Designing a minibinder against a DUF192 domain-containing protein

The target is a DUF192 domain-containing protein from Chitinimonas koreensis.

Target sequence: MSTATTAAAAAAGFGLPRATLALPAGPLELHLAHRLLPRLRGLLGRRPLRRGEGLSLAPCNSVHTFGMRYPIDVLFLDRADRIVAIRPALPPWRLALCGSAWRVVELPAGDAARLGLERGQQLPPVTETP

Starting binder sequence: DEKLEELFKKALELYKKPRENEEYDEEENDEFSDLFIELVKEALESGKAEEVAKAFIDKAVANEKNEEAREQAKEALQDAFDAMADIVRQ

Modelled complex:
Amino acid sequence: MSTATTAAAAAAGFGLPRATLALPAGPLELHLAHRLLPRLRGLLGRRPLRRGEGLSLAPCNSVHTFGMRYPIDVLFLDRADRIVAIRPALPPWRLALCGSAWRVVELPAGDAARLGLERGQQLPPVTETP
Amino acid sequence: DEKLEELFKKALELYKKPRENEEYDEEENDEFSDLFIELVKEALESGKAEEVAKAFIDKAVANEKNEEAREQAKEALQDAFDAMADIVRQ
């Protein structure tokens, strides 16, 4: 088990800008799907997210899992990056809509709980890491 | 046609349902997911998928005054229609 699963290594292979959030429970590395085509693609045709890795869709207040084969955790954030709702383990073949959200973050199923993420929590601003 | 109109009305009504605090409601979203899937299937079977998608989206965002939010809702709904339609066609 000498291969490191770091935030930087987890981010490799998506071809998107990144942001690293320093959370109390550990880092969360986000791929930033902020342009139209990456937002539409989402996770489809990509490898599954790893623990401590997420996909940020912004501006966005909804996601679907049509065509997926595994569940994901979904965070809904407002413009200030406060968590307004969490759908844990959203199964395939669903839509998840949250009208007050401006950003959606997709995580591996179970990772929201592992990171101690809760509704109402203020996250660090999701801004591209240089 | 009558089934398509009923699905359209029900899905649109649930999409637009006013919510205090605009919180995510898991049960309502799952109900919408079921209606949305059936709507797309029926629209494709009737040969009206493009027309239904445009009409649904236009009505879904009709009351949204924030231009950025309206554009994003349109994009999200169009993506969902396209994704489901692609799958149904397979």
């Amino acid at each position: 088990m000498s291969t490191a699963t770091t935030a930087a290594a987890a981010a490799a292979g998506f071809g998107l800008p990144r942001a690293t959030l320093a959370l109390p429970a550990g880092p969360l590395e986000l791929h930033l799907a902020h342009r139209l085509l990456p937002r539409l693609r989402g996770l489809l045709g990509r490898r599954p997210l790893r623990r401590g890795e997420g996909l940020s869709l912004a501006p966005c207040n909804s996601v679907h899992t049509f065509g997926m084969r595994y569940p994901i955790d979904v965070l809904f954030l407002d413009r200030a990056d406060r968590i307004v709702a969490i759908r844990p383990a959203l199964p395939p073949w669903r839509l998840a809509l949250c009208g007050s959200a401006w950003r959606v973050v997709e995580l591996p199923a179970g990772d929201a709980a592992r990171l101690g993420l809760e509704r109402g929590q203020q996250l660090p601003p999701v801004t591209e890491t240089p | 046609d009558e089934k398509l109109e009923e699905l359209f009305k029900k899905a649109l009504e649930l999409y637009k349902k006013p919510r205090e605090n605009e919180e995510y409601d898991e049960e309502e979203n799952d109900e919408f997911s079921d209606l949305f899937i059936e709507l797309v299937k029926e629209a494709l079977e009737s040969g009206k998928a493009e027309e239904v998608a445009k009409a649904f989206i236009d009505k879904a965002v009709a009351n949204e005054k924030n231009e950025e939010a309206r554009e994003q809702a349109k994009e999200a709904l169009q993506d969902a229609f396209d994704a489901m339609a692609d799958i149904v066609r397979q």

All the structures and outcomes described here are model predictions, and none comes from an experiment.

1. The first step pairs E68->R with D79->L, both in the binder's helix 4, and the variant is predicted to bind much more weakly than the starting design. Binder E68 forms a salt bridge with target R79, and arginine puts a like charge there instead, though it packs on target W102. Binder D79 lies against target L40 and hydrogen-bonds to H64, whereas leucine finds no lasting partner. Either change could be responsible, and the starting design remains the incumbent.

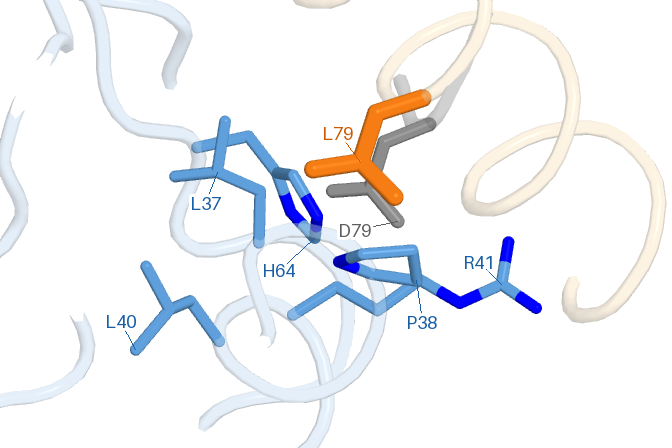
D79->L is shown near target L40 and H64, with the old side chain in gray, the new one in orange and target residues in blue. Only one of the repeated predictions is pictured each time, with dashes for its possible hydrogen bonds; only those that persist from model to model count as bonds in the text.

2. F36->E, in helix 2, is predicted to be strongly deleterious. The phenylalanine rests against target F66 and L95, and with glutamate the model cannot place the binder with confidence. The likely problem is the cost of burying a charge against two hydrophobic side chains.

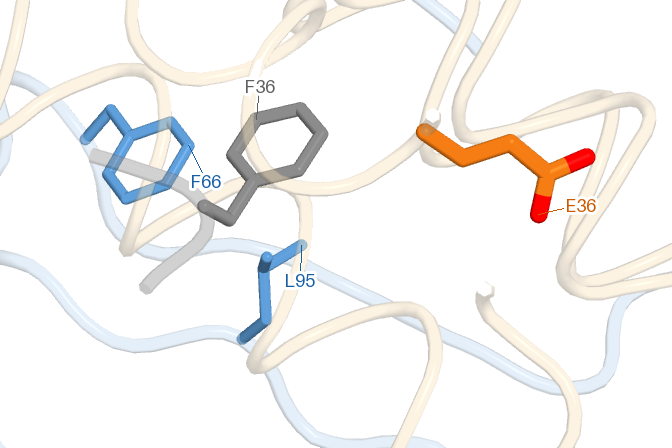
F36->E is shown with target F66 and L95, the variant laid onto the earlier design's pose.

3. With M84->V in helix 4, the design is predicted to bind more tightly, and it becomes the incumbent. Valine touches target F66 and W93 just as methionine does, while binder E68 loses its salt bridge, so the contacts do not explain the gain. A compact, less flexible side chain may simply be easier to seat against these rings.

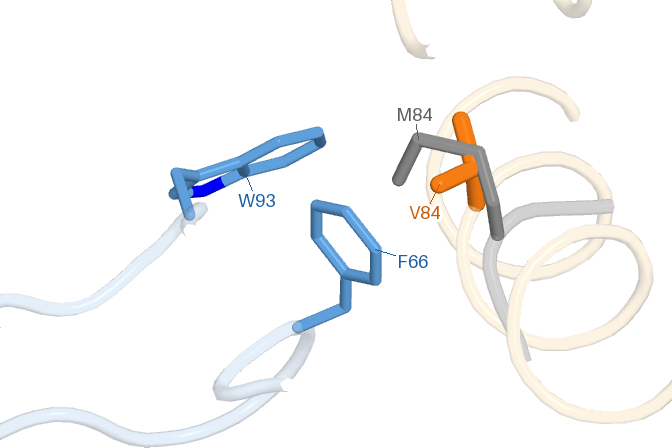
M84->V is shown beside target F66 and W93.

4. I37->T, in helix 2, gives a design predicted to bind far more weakly. In the incumbent, isoleucine reaches both target F66 and W93, but threonine keeps only W93. Binder D30 gains packing against target R94 and the E68 salt bridge returns, without making up the difference. A smaller side chain bearing a hydroxyl is probably a poor cover for this aromatic surface.

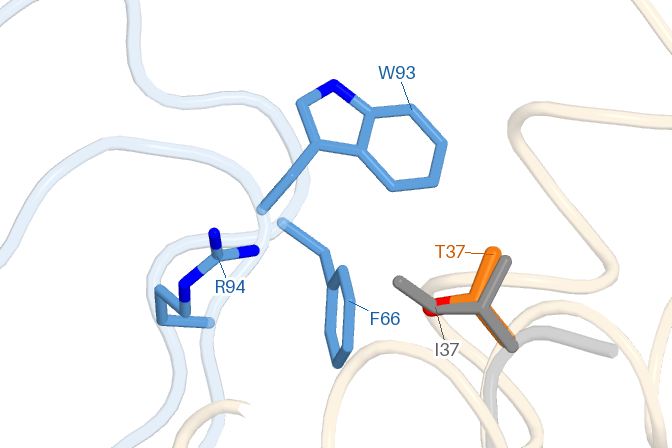
I37->T is shown with target F66, W93 and R94.

5. F36->L, back in helix 2, is predicted to be deleterious. Leucine holds on to target F66 but loses L95, and nearby binder F32 comes away from target L97. The penalty is milder than with glutamate, which suggests that hydrophobic character helps here but that the ring's reach matters too.

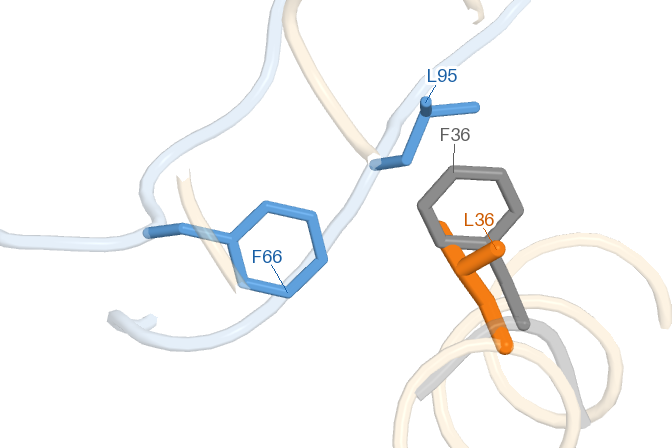
F36->L is shown next to target F66 and L95.

6. The substitution I87->L, near the end of helix 4, is predicted to be beneficial and joins V84 in the incumbent. Leucine retains the contacts with target F66 and W93 and adds G67. Moving the branch one carbon out from the backbone plausibly fits this loop better, and leucine is also more comfortable in a helix.

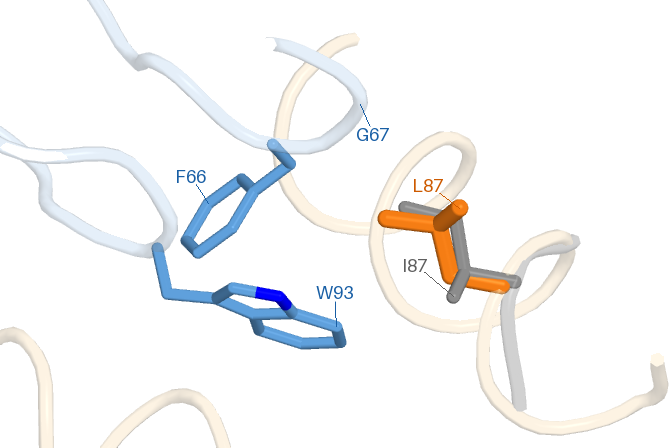
I87->L is shown with target F66, G67 and W93.

7. Together, E22->K in the loop before helix 2 and E68->Q in helix 4 are predicted to be neutral, so neither is kept. E22 packs against target S100, while lysine makes a backbone hydrogen bond to it. Glutamine gives up the salt bridge to target R79, which has already come and gone between models. Unless the two effects cancel, neither glutamate contributes much.

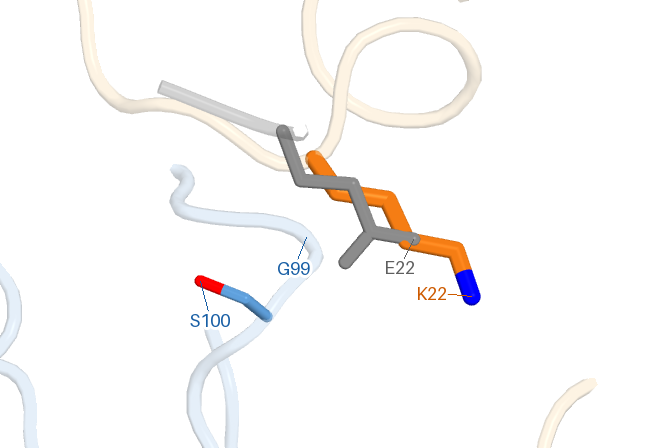
E22->K is shown near target G99 and S100.

8. After D30->S in helix 2, the binder is predicted to bind much more weakly. The aspartate forms salt bridges with target R87 and R94, and the serine variant has no reliably modelled position on the target. Serine is short and uncharged, so the loss of charge pairing with the arginines is the natural explanation.

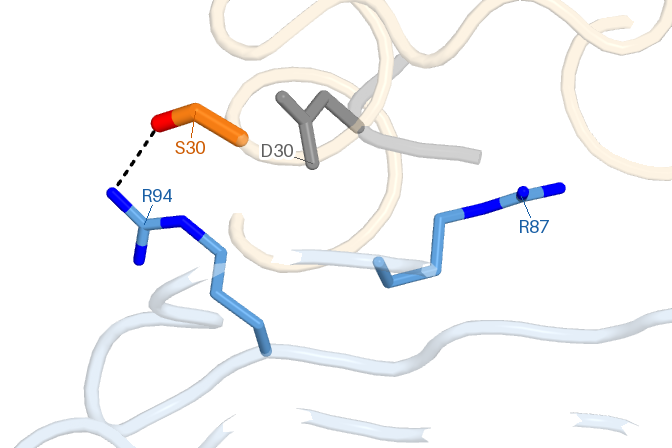
D30->S is shown with target R87 and R94.

9. This step combines P18->A in helix 1 with F32->Y in helix 2. The pair is predicted to bind more tightly, and both substitutions enter the incumbent. Proline has no stable target contact, whereas alanine packs on target L97 and makes a backbone-to-backbone hydrogen bond with G99. Removing the proline ring frees an amide NH and relaxes the local geometry, which may allow this approach. Tyrosine keeps target L95 but not L97, and packing is also lost between binder N29 and target L97 and between binder A80 and target H64 and F66. The alanine's new contacts are suggestive, but neither substitution is tested alone.

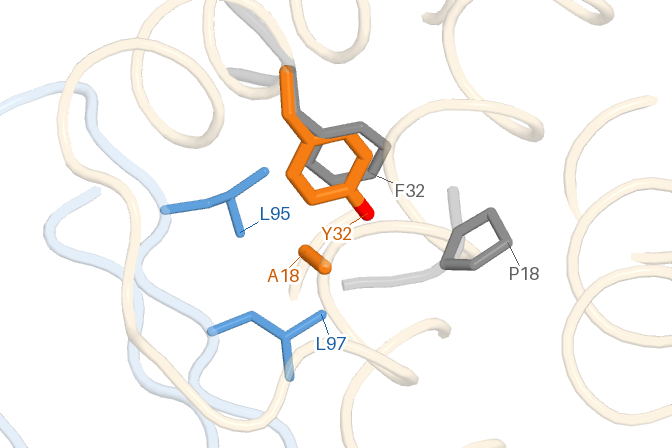
F32->Y and P18->A are shown with target L95 and L97.

10. Q72->V, in helix 4, leaves predicted binding essentially unchanged and is not retained. Both side chains lie against target P59, so the glutamine's amide seems dispensable. Binder E68 picks up target W102 and binder E75 forms a salt bridge with target R39, with no net benefit.

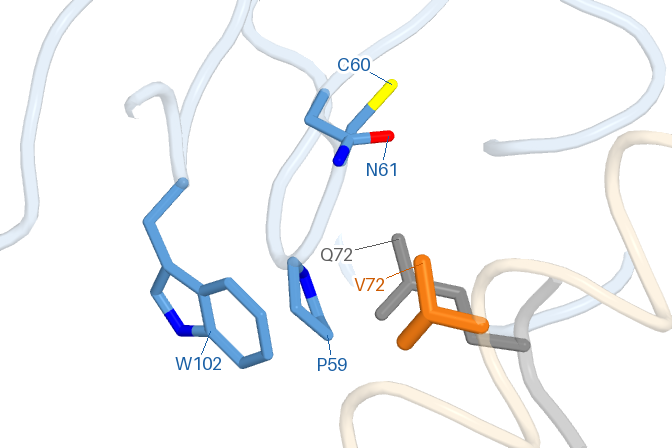
Q72->V is shown near target P59, N61 and W102.

11. Making E26->S and D30->K together in helix 2 is predicted to be highly deleterious. Serine loses E26's packing and salt bridge with target R87. Lysine merely packs against target R94, replacing the aspartate's salt bridges with a positive charge near arginine. Binder N29 and Y32 gain hydrogen bonds, but binder E22 loses target S100 and binder Y24 loses target F76 and A85. The blame cannot be divided, although the result agrees with step 8 that this region probably needs acidic partners.

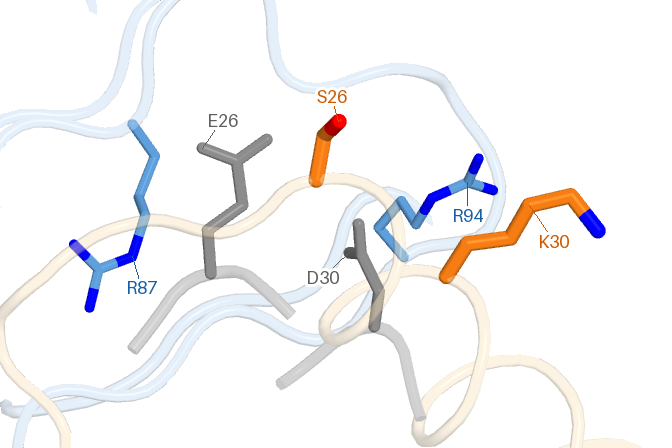
D30->K and E26->S are shown with target R87 and R94.

12. A80->S, in helix 4, is predicted to be neutral, and alanine stays. Either residue only grazes target H64, F66 and L95. With so little contact, the added hydroxyl apparently has little to gain or disturb.

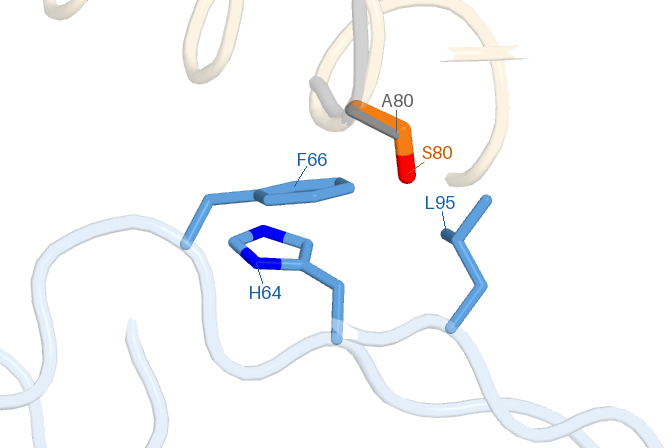
A80->S is shown with target H64, F66 and L95.

13. The loop substitution E22->I is predicted to bind about as tightly as the incumbent, which stands. Glutamate and isoleucine make the same backbone hydrogen bond to target S100. A main-chain contact would explain why acidic, basic and hydrophobic side chains all appear acceptable here.

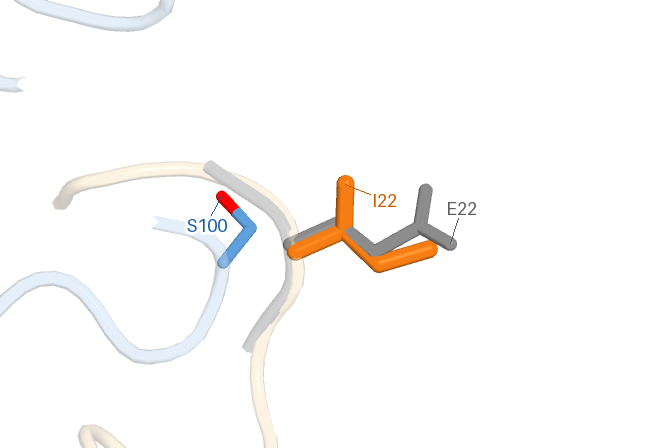
E22->I is shown beside target S100.

14. For Y24->M, in the same loop, the prediction is much weaker binding. Tyrosine nestles among target F76, A85, R87, A96, L97 and C98 and hydrogen-bonds to R87, while methionine makes no persistent contact. Binder E22, N29 and Q72 also lose their holds on target S100, L97 and P59, and salt bridges gained by binder E68 and E75 do not compensate. The broad ring with its polar tip seems to anchor the loop and help position the rest of the binder.

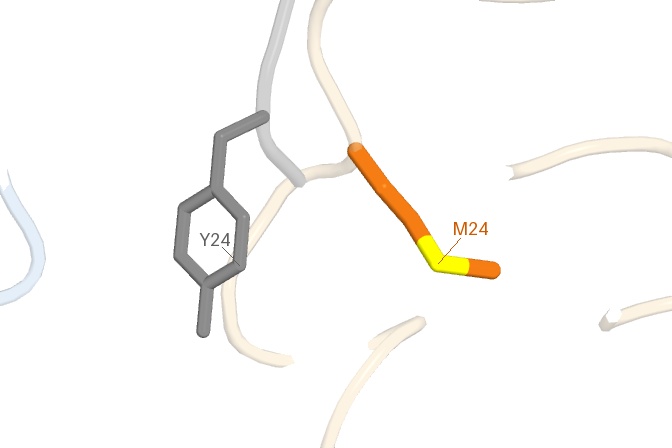
Y24->M is shown with the old binder laid onto the new pose, with no target residue close enough to be drawn.

15. With A76->L in helix 4, the design is predicted to bind more weakly. Alanine just brushes target L40 and S62, and leucine packs against S62 and V63. The rest of the helix trades contacts: binder E68 gains target P59 and binder A80 gains target H64 and F66, while binder Q72 loses P59 and binder A83 loses F66. The extra bulk may push the helix into a less favorable seat.

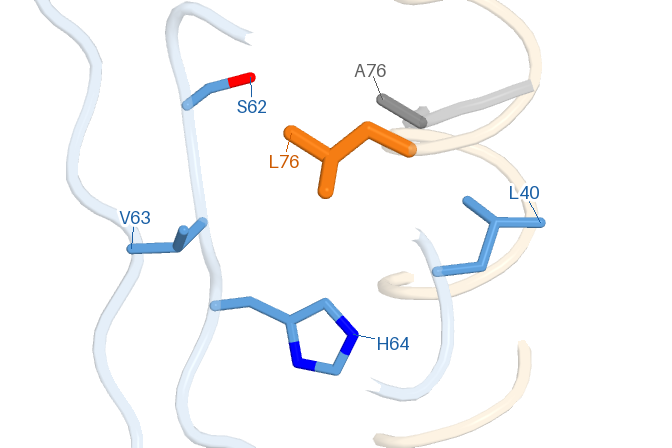
A76->L is shown among target L40, S62, V63 and H64.

16. D79->N, in helix 4, is predicted to be neutral and is not carried forward. Asparagine preserves both the packing on target L40 and the hydrogen bond to H64. Set beside the leucine of step 1, this suggests that hydrogen bonding matters more than charge here, though that step also changes binder E68.

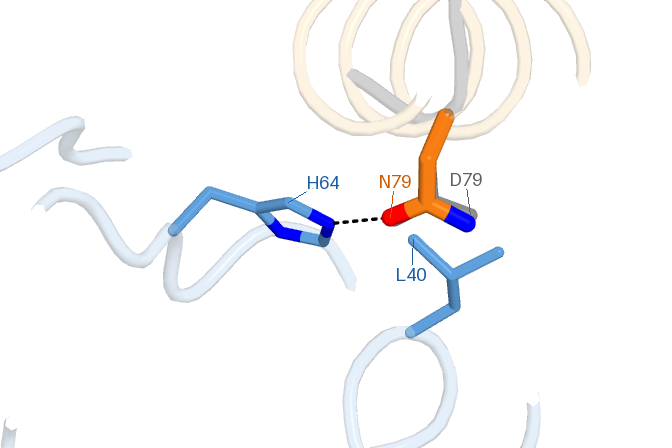
D79->N is shown with target L40 and H64.

The best design overall is the incumbent from step 9, carrying P18->A, F32->Y, M84->V and I87->L. It is predicted to bind much more tightly than the starting design, and its interface is modelled with confidence.

Final binder sequence: DEKLEELFKKALELYKKARENEEYDEEENDEYSDLFIELVKEALESGKAEEVAKAFIDKAVANEKNEEAREQAKEALQDAFDAVADLVRQ

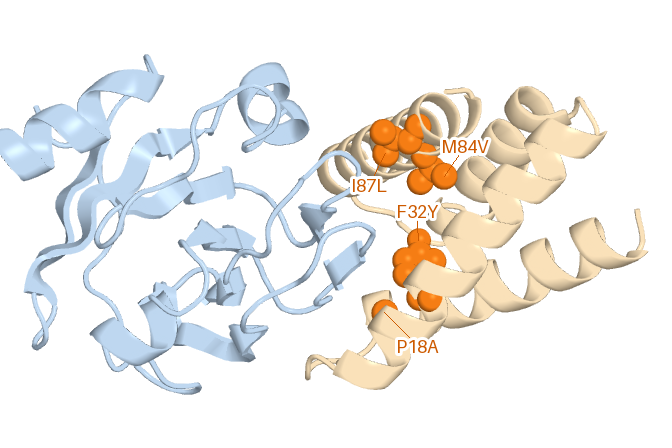
The whole final complex is shown with the target in pale blue, the binder in pale orange and the side chains that differ from the start as orange spheres.

The predictions favor a binder that covers target F66, W93 and L95 with well-fitted hydrophobic side chains: phenylalanine at binder position 36, isoleucine at 37, valine at 84 and leucine at 87. They also favor tyrosine at 24, set against the target's strands and hydrogen-bonded to R87. Next to it, target R87 and R94 call for acidic partners, most clearly binder D30, with E26 and D34 also forming modelled salt bridges. Alanine at 18 and tyrosine at 32 are favored as a pair, near target L97, G99 and L95.

Along helix 4, the models prefer a small residue at binder position 76 and accept either aspartate or asparagine at 79, facing target H64. Positions 22, 72 and 80 tolerate the substitutions tried, and peripheral salt bridges from binder E68 and E75 appear to count for little. The changes to avoid, on these predictions, are charge or a smaller side chain at 36, a small polar residue at 37, loss of the ring at 24, loss of the negative charge at 30 and added bulk at 76.